User: The target is thiamine-phosphate synthase from Staphylococcus aureus.

Target sequence: MFNQSYLNVYFICGTSDVPSHRTIHEVLEAALKAGITLFQFREKGESALKGNDKLVLAKELQHLCHQYDVPFIVNDDVSLAKEINADGIHVGQDDAKVKEIAQYFTDKIIGLSISDLDEYAKSDLTHVDYIGVGPIYPTPSKHDAHIPVGPEMIATFKEMNPQLPIVAIGGINTNNVAPIVEAGANGISVISAISKSENIEKTVNRFKDFFNN

Starting minibinder sequence: DAEYIRRLVERAEHNARLAGQVIEKFRAAIRAERSGATKRDLEQRLERLEKLHERLKANAARYRREQREAQRRAQ

Predicted structure:
Amino acid sequence: MFNQSYLNVYFICGTSDVPSHRTIHEVLEAALKAGITLFQFREKGESALKGNDKLVLAKELQHLCHQYDVPFIVNDDVSLAKEINADGIHVGQDDAKVKEIAQYFTDKIIGLSISDLDEYAKSDLTHVDYIGVGPIYPTPSKHDAHIPVGPEMIATFKEMNPQLPIVAIGGINTNNVAPIVEAGANGISVISAISKSENIEKTVNRFKDFFNN
Amino acid sequence: DAEYIRRLVERAEHNARLAGQVIEKFRAAIRAERSGATKRDLEQRLERLEKLHERLKANAARYRREQREAQRRAQ
Repeated sequence: MFNQSYLNVYFICGTSDVPSHRTIHEVLEAALKAGITLFQFREKGESALKGNDKLVLAKELQHLCHQYDVPFIVNDDVSLAKEINADGIHVGQDDAKVKEIAQYFTDKIIGLSISDLDEYAKSDLTHVDYIGVGPIYPTPSKHDAHIPVGPEMIATFKEMNPQLPIVAIGGINTNNVAPIVEAGANGISVISAISKSENIEKTVNRFKDFFNN
Repeated sequence: DAEYIRRLVERAEHNARLAGQVIEKFRAAIRAERSGATKRDLEQRLERLEKLHERLKANAARYRREQREAQRRAQ
């Protein structure tokens, strides 16, 4: 059963997202001790682990999350999510065959990325537990086509469907959360704001302060 | 960057237009609704959507001004 407070502080991370002097295990454990509420394993990029190496890592990180009672979400990889009996899966528009995914994940968390009103209109949300909306703010990443939608998009979706849990993503740090909360988001999700933080405990605690945890 | 600003304007204007379509659907739903409690809920949400629509239009207009300023500097 999905609890929307899981979205409060949603950490997303893969091996390429951590500083070179730390392991993803070290970063994740620090974030878990600090009280993140949800974790997504997102292993992407040129140097991403594959095959058995990815599987072994996912199992290790899932075990770590479960020691802190934090659900473990797999990004995109349905086969991996099934194999490790993950707590849920998050998919984007390119992988959004949610009806088919729901057949294999009847009691699991299902998240879907929706970034504008066109995507909302085209998506079947019947089996979706939450949506991810973003990028909310500009990101300093390399120059692909990530045009921000702003926090007003969250508010618009909340008025269209007040019961649908929404997590914000993209360009979020401890200084820009307030408009997201005002817009009605149930939480925020971040990668580098936590994974590259000089003080993960302080960062996570600041995020938690914006939500009733 | 002129291309980034152009795409930002396009996205903002498109979202403002689509929000207007959502408002029209709310108005139609309100006209068809027979439950007083449901109708009041929809009306309150419509009022907030109308304010959001004004903010989305204002954002688009601001980005359009930024685009024109960037174009003048490039001349």

All structures and outcomes here are computer predictions, with no lab measurement behind them. What does the binder mutation Arg11Met do?

Expert: Predicted affinity decreases sharply. In the starting design, Arg11 on the binder's first helix forms a salt bridge with target Asp116, hydrogen-bonds to the backbone of target Ile147, and lies against the target's Ile147 and Val149. Methionine has neither the charge nor the hydrogen-bond donors, which may be why the variant cannot be placed reliably on the target. The starting sequence remains the working design.

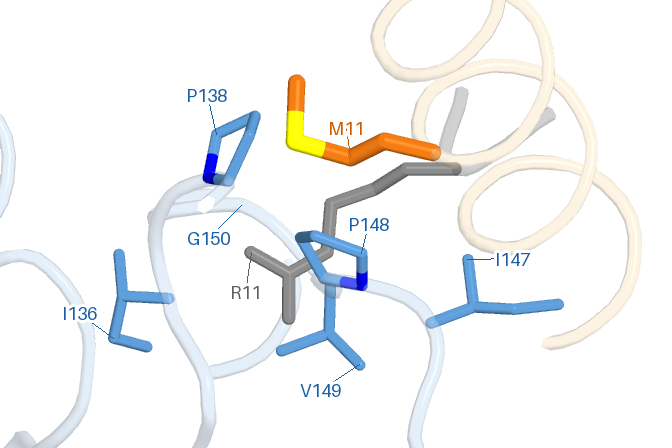
Arg11Met near target Ile147, Pro148 and Val149, with the old binder laid onto the new pose, the old side chain in gray, the new one in orange and target residues in blue. Only one of the repeated predictions is pictured each time, with dashes for its possible hydrogen bonds; the text goes by what most predictions agree on, which may be fewer bonds.

User: What about Arg7Met together with Phe26Ile?

Expert: This variant is expected to be a much weaker binder. Both positions are on the first helix, where Arg7 rests against target Ile147 and Phe26 against target Met160. No dependable binding arrangement emerges after the mutations, so their new contacts are unknown and neither can be blamed alone.

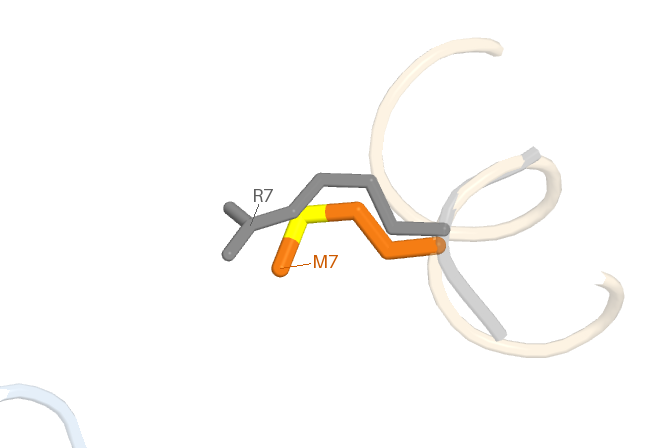
Arg7Met, with the old binder laid onto the new pose and no target residue close enough to draw.

User: How does Leu8Ala with Arg11Gln fare?

Expert: The modelled interface deteriorates severely. Leu8, on the first helix, originally touches Ile147 and Pro148 in a target loop. Alanine shortens that side chain, while glutamine removes the charge that paired binder Arg11 with target Asp116. The resulting complex is too uncertain to interpret, and either mutation could contribute.

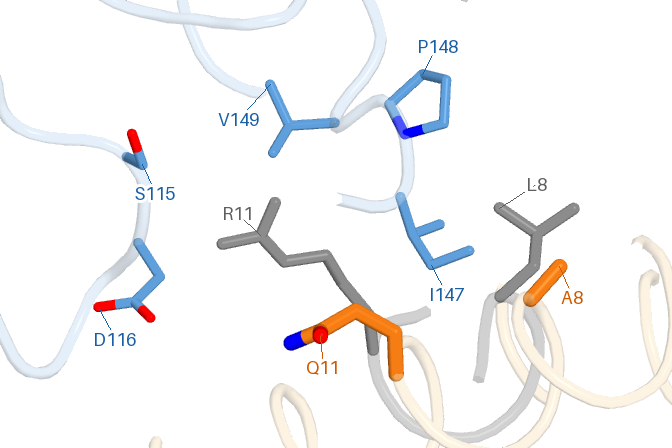
Leu8Ala and Arg11Gln beside target Ser115, Asp116, Ile147, Pro148 and Val149.

User: And Arg7Val with Arg45His?

Expert: There is a large decrease in predicted affinity. Binder Arg7 normally contacts target Ile147, while Arg45 on the second helix hydrogen-bonds to the backbone of target Glu159 and lies against that residue and target Pro162. The shorter replacements may lack the reach for these contacts, but the variant has no trustworthy placement and the two effects cannot be separated.

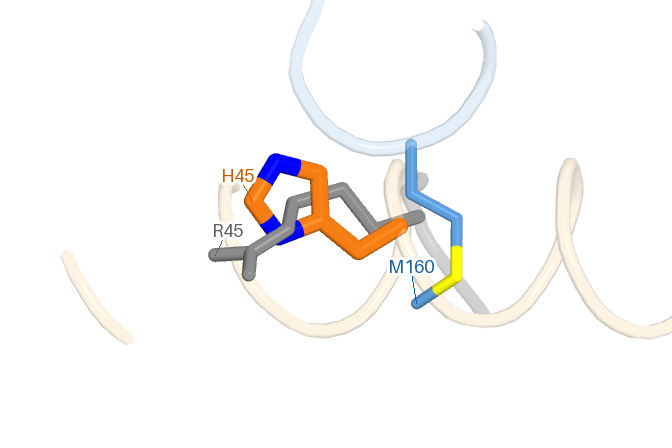
Arg45His near target Met160, with the old binder superimposed on the new pose.

User: What happens with Arg55Tyr?

Expert: A far weaker binder is expected. Arg55, on the second helix, lies against target Glu152. A rigid aromatic ring may fit beside that acidic residue less easily than flexible, positively charged arginine. That is only an inference, since the prediction does not settle where this variant binds.

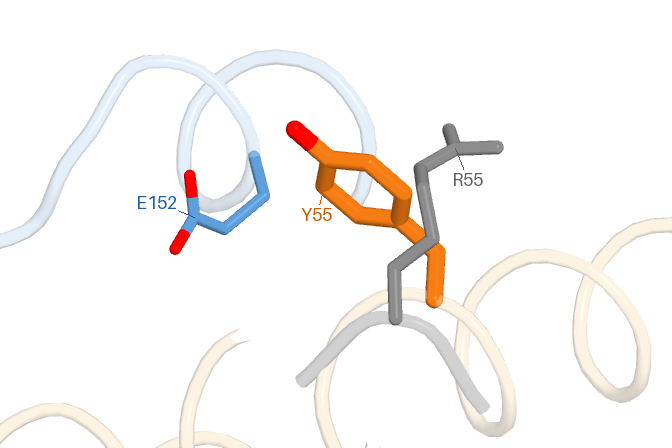
Arg55Tyr beside target Glu152.

User: What does Leu52Tyr do?

Expert: It makes the modelled interface deteriorate greatly. Leu52 on the binder's second helix sits against Glu152 and Ala155 on a target helix. Tyrosine may be too bulky for the space between the helices, although there is no reliable complex in which to check this.

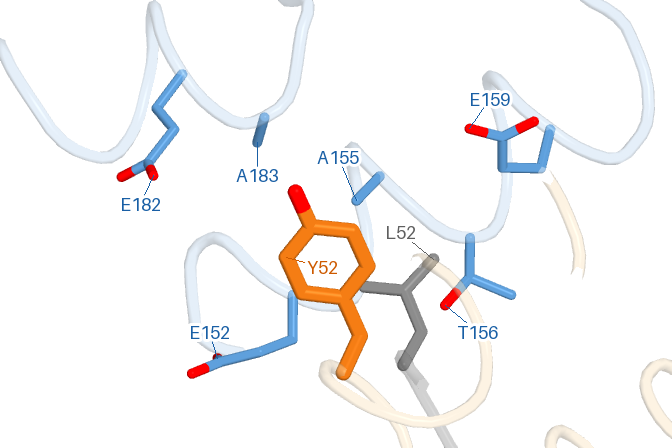
Leu52Tyr with target Glu152, Ala155, Thr156, Glu159, Glu182 and Ala183.

User: How about Asn15Tyr plus Val22Tyr?

Expert: Predicted affinity decreases steeply. On the first helix, Asn15 contacts target Met153 and Val22 contacts target Met160. Replacing both compact side chains with large rings could crowd the interface, but the binder's position becomes uncertain and neither mutation is isolated. The working design is still the starting sequence.

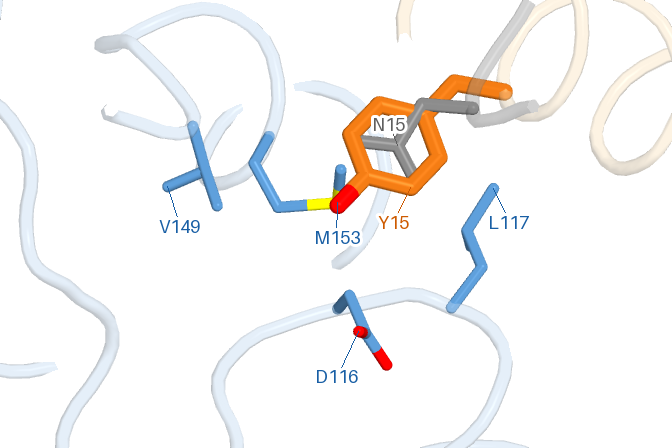
Asn15Tyr among target Asp116, Leu117, Val149 and Met153.

User: What does Leu56His do?

Expert: The modelled interface improves. Leu56, on the second helix, only grazes target Glu152 and Thr156. Histidine settles against the target's Glu152 and Met153 and forms a hydrogen bond to its Thr156, although binder Leu52 loses contact with Glu152. A ring carrying polar nitrogens seems to suit this partly polar patch, offering both a flat surface and a partner for the threonine hydroxyl. Leu56His enters the working design.

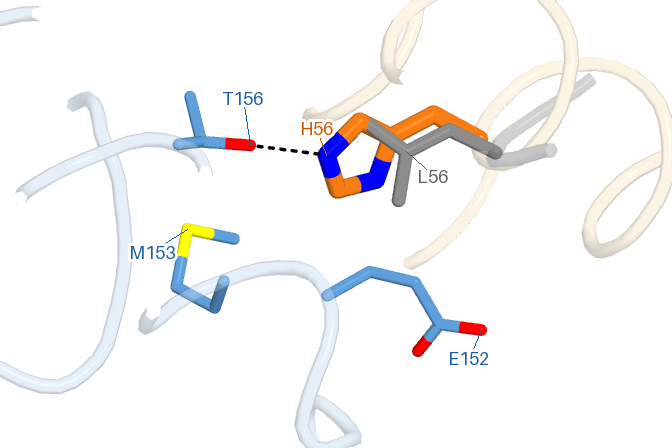
Leu56His with target Glu152, Met153 and Thr156.

User: On that background, what is the effect of Tyr4Met?

Expert: Predicted affinity is essentially unchanged. Tyr4, early in the first helix, rests on target Ile147, which methionine only brushes. Binder Arg7, Leu8 and Arg11 also lose some contact with that loop. In exchange, Arg11 moves against target Asp116, and binder Arg11 and Asn15 gain hydrogen bonds to the backbones of target Ser115 and Leu117, respectively. The gains and losses may cancel. The working design keeps Tyr4.

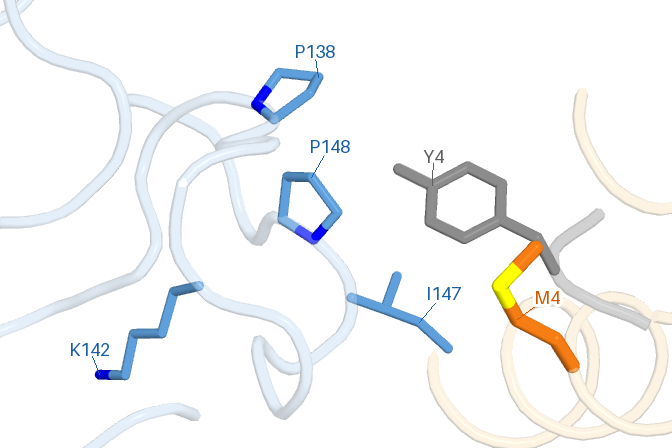
Tyr4Met with target Pro138, Lys142, Ile147 and Pro148.

User: What about His14Thr combined with Arg55Ile?

Expert: This variant is expected to be a stronger binder. Position 14 on the first helix hardly reaches target Asp118 with either side chain. Ile55 stays against target Glu152 but gives up the salt bridge that Arg55 makes with it in the working design. Meanwhile, binder Leu52 gains contact with target Glu152 and Thr156, and binder Asn15 hydrogen-bonds to the backbone of target Leu117. Closer seating may outweigh the lost charge pair, though neither mutation can take the credit alone. Both are carried forward.

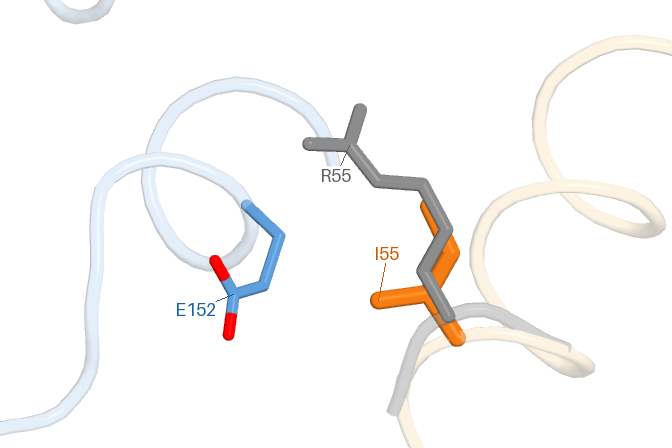
Arg55Ile beside target Glu152.

User: How does Arg45Thr fare?

Expert: Predicted affinity decreases. In the working design, Arg45 hydrogen-bonds to the backbones of target Glu159 and Met160 and lies against the target's Glu159 and Pro162. Threonine makes only a marginal contact with Glu159, so it is probably too short. Gains elsewhere, including a salt bridge from binder Arg11 to target Glu119, do not appear to compensate. Arg45 stays.

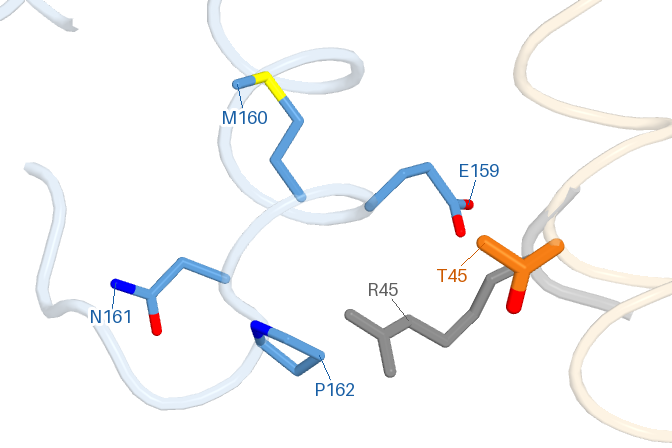
Arg45Thr with target Glu159, Met160, Asn161 and Pro162.

User: And Arg11Leu?

Expert: The modelled interface deteriorates. Leucine touches target Asp116 and Ile147, but cannot make arginine's salt bridge to the former or its hydrogen bond to the backbone of the latter. Binder Asn15 also loses contact with target Met153. Together with Arg11Met, this suggests that hydrophobic contact cannot replace the polar interactions here, and Arg11 is retained.

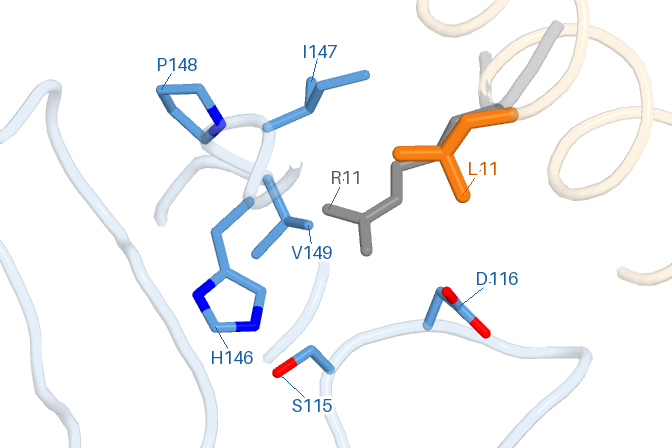
Arg11Leu with target Ser115, Asp116 and the stretch from His146 to Val149.

User: What happens with Arg48Asn?

Expert: The variant is expected to bind about as well as the working design. Arg48, on the second helix, lies against target Glu159 and forms a salt bridge with it. Asparagine keeps the contact and makes a hydrogen bond instead. Binder Arg45 loses some contact with Glu159, while binder Arg11 gains contact with target Asp116 and a salt bridge to target Glu119. A neutral polar partner thus seems adequate at position 48, but the mutation is not adopted.

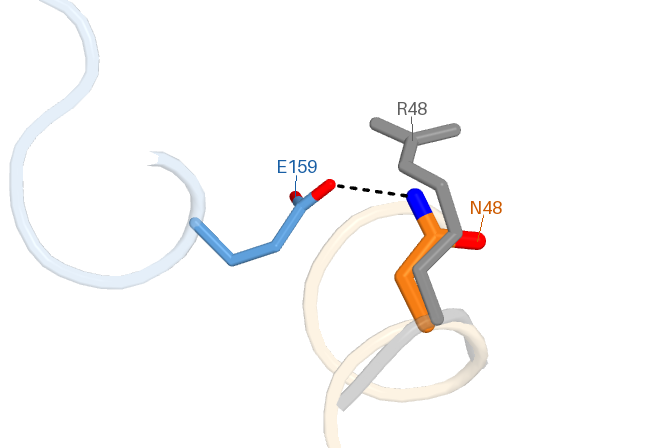
Arg48Asn beside target Glu159.

User: What do Leu18Ala and Asn59Arg do together?

Expert: They give what is expected to be a weaker binder. Leu18, on the first helix, covers target Leu117 and Asp118, whereas alanine reaches only Leu117. On the second helix, Arg59 replaces a hydrogen bond to target Glu152 with a salt bridge. Binder Asp1 also pairs with target Lys142, but binder Leu8, Asn15 and Leu52 each lose an interaction. The smaller side chain at position 18 could loosen the fit, though this variant does not isolate it. Neither mutation is kept.

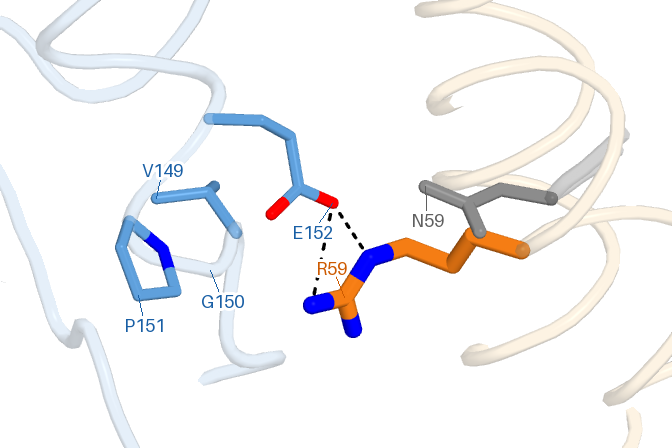
Asn59Arg with target Val149, Gly150, Pro151 and Glu152.

User: How about Arg11Asn with Leu18His?

Expert: Predicted affinity decreases greatly, and the binder sits differently on the target. Position 11 leaves the target's Asp116, Ile147 and Val149, with asparagine only skimming target Asp124. Position 18 leaves the target's Leu117 and Asp118, with histidine instead touching target Met160 and hydrogen-bonding to its backbone. One or both original side chains probably help hold the first helix in register, and both are retained.

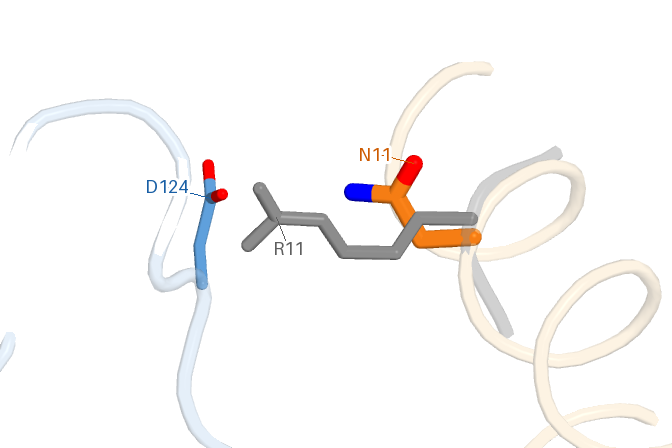
Arg11Asn near target Asp124, with the old binder overlaid on the new pose.

User: What about His56Phe with Asn59Arg?

Expert: The modelled interface is about as good as before. Phenylalanine loses histidine's hydrogen bond to target Thr156 but lies against the target's Glu152, Met153 and Thr156. Arg59 again trades a hydrogen bond to Glu152 for a salt bridge. On the first helix, Tyr4 and Arg7 pick up target Asp144 as some contacts with target Ile147 and Val149 disappear. A ring at position 56 may suffice without the hydrogen bond, unless Arg59 masks a cost. The working design is unchanged.

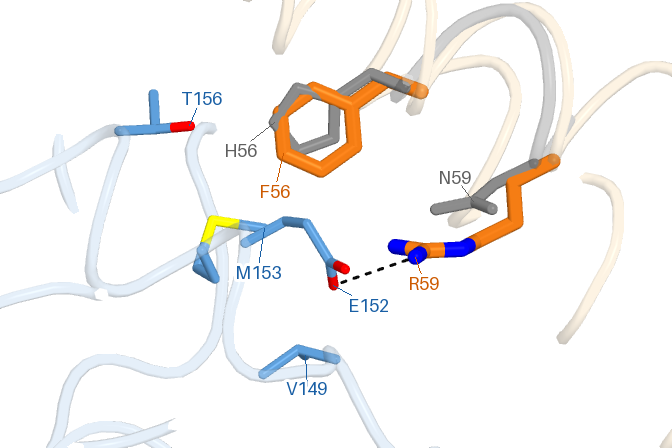
His56Phe and Asn59Arg with target Val149, Glu152, Met153 and Thr156.

User: And His56Gln by itself?

Expert: Here predicted affinity decreases. Glutamine preserves the hydrogen bond to target Thr156 but loses histidine's contact with target Glu152 and Met153. Farther away, binder Tyr4 shifts from target Ile147 to target Lys142 and Asp144, and binder Arg11 loses its salt bridge and backbone hydrogen bond. Alongside the leucine and phenylalanine results, this suggests that the ring's fit matters and the hydrogen bond alone is insufficient. His56 stays.

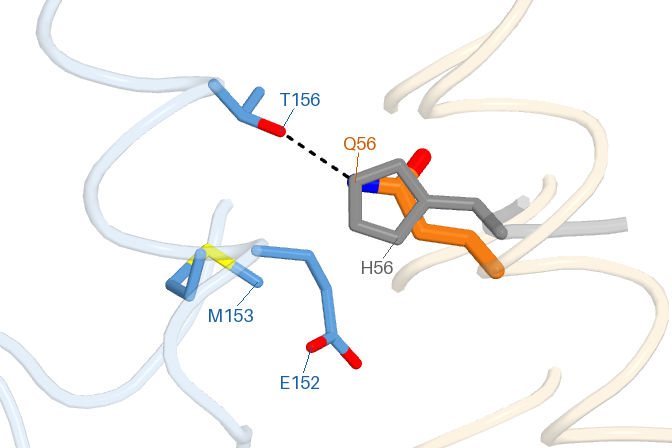
His56Gln with target Glu152, Met153 and Thr156.

User: What does Leu8Ala do alone?

Expert: Predicted affinity increases slightly. Both leucine and alanine contact target Ile147, so the contacts do not explain the gain. The result hints that Arg11Gln is the damaging member of the earlier pair, although the background differs. Leu8Ala joins the working design.

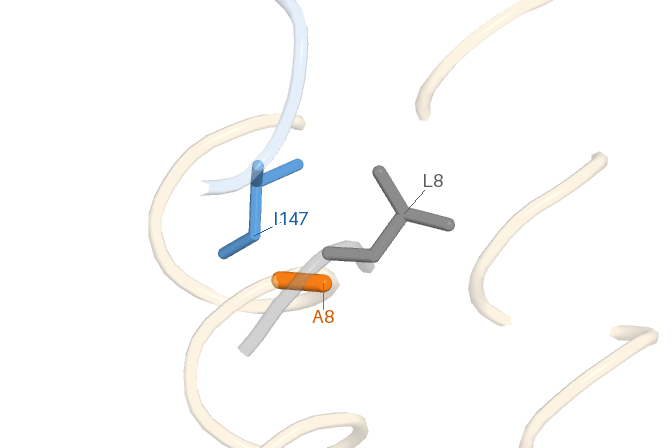
Leu8Ala beside target Ile147.

User: How does Arg48Tyr fare?

Expert: The modelled interface deteriorates drastically. Tyrosine cannot reproduce Arg48's salt bridge with target Glu159, and the variant has no credible placement on the target. Since neutral asparagine is tolerated here, the ring's bulk or shape is a likelier cause than the lost charge. The mutation is dropped.

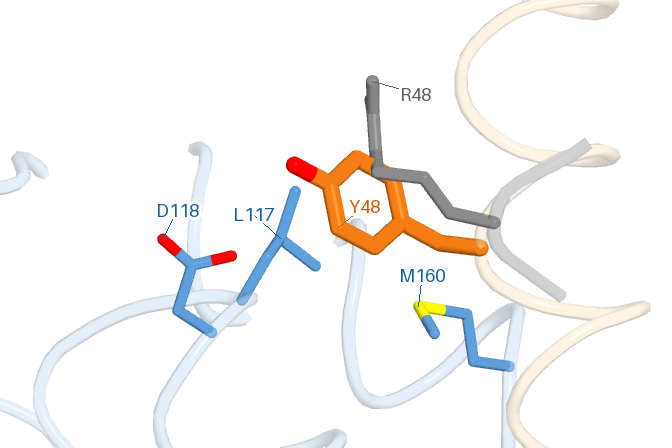
Arg48Tyr near target Leu117, Asp118 and Met160, with the old binder laid onto the new pose.

User: Which design comes out best overall?

Expert: It is the working design carrying Leu8Ala, His14Thr, Arg55Ile and Leu56His. It is expected to be a much stronger binder than the starting design, and its interface is predicted with confidence.

Final sequence: DAEYIRRAVERAETNARLAGQVIEKFRAAIRAERSGATKRDLEQRLERLEKLHEIHKANAARYRREQREAQRRAQ

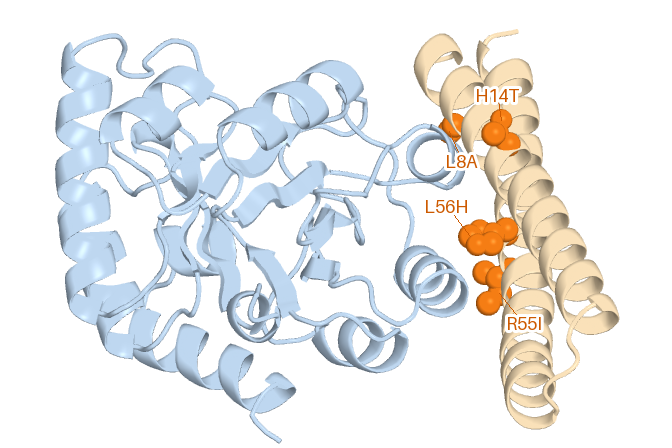
The whole final complex, with the target in pale blue, the binder in pale orange and the side chains that differ from the start as orange spheres.

User: What does this target want from a binder?

Expert: On the first helix, the predictions favor arginine at position 11, where one side chain reaches both target Asp116 and the backbone of target Ile147. Binder Tyr4 and Ala8 also meet Ile147, with some latitude: methionine is tolerated at 4, and alanine is slightly preferred to leucine at 8. Binder Asn15 bonds to the backbone of target Leu117, binder Leu18 covers target Leu117 and Asp118, and binder Val22 meets target Met160, though none of these is varied alone.

On the second helix, the predictions favor a long hydrogen-bond donor, arginine, at 45 for the backbone of target Glu159, and arginine or asparagine at 48 to pair with that glutamate. Aliphatic Leu52 and Ile55 sit against the target helix around Glu152, with the evidence for Ile55 tied to His14Thr. Position 56 appears to want a ring against target Met153 and Thr156, with histidine the best supported, while binder Asn59 supplies a polar partner for target Glu152.

The predictions argue against replacing Arg11, shortening Arg45 or putting glutamine at 56. They also disfavor tyrosine at binder positions 48, 52 and 55, and at 15 and 22 together. Mutations at 7, 18 and 26 appear only in unfavorable pairs, so they call for caution even though their individual costs are unknown.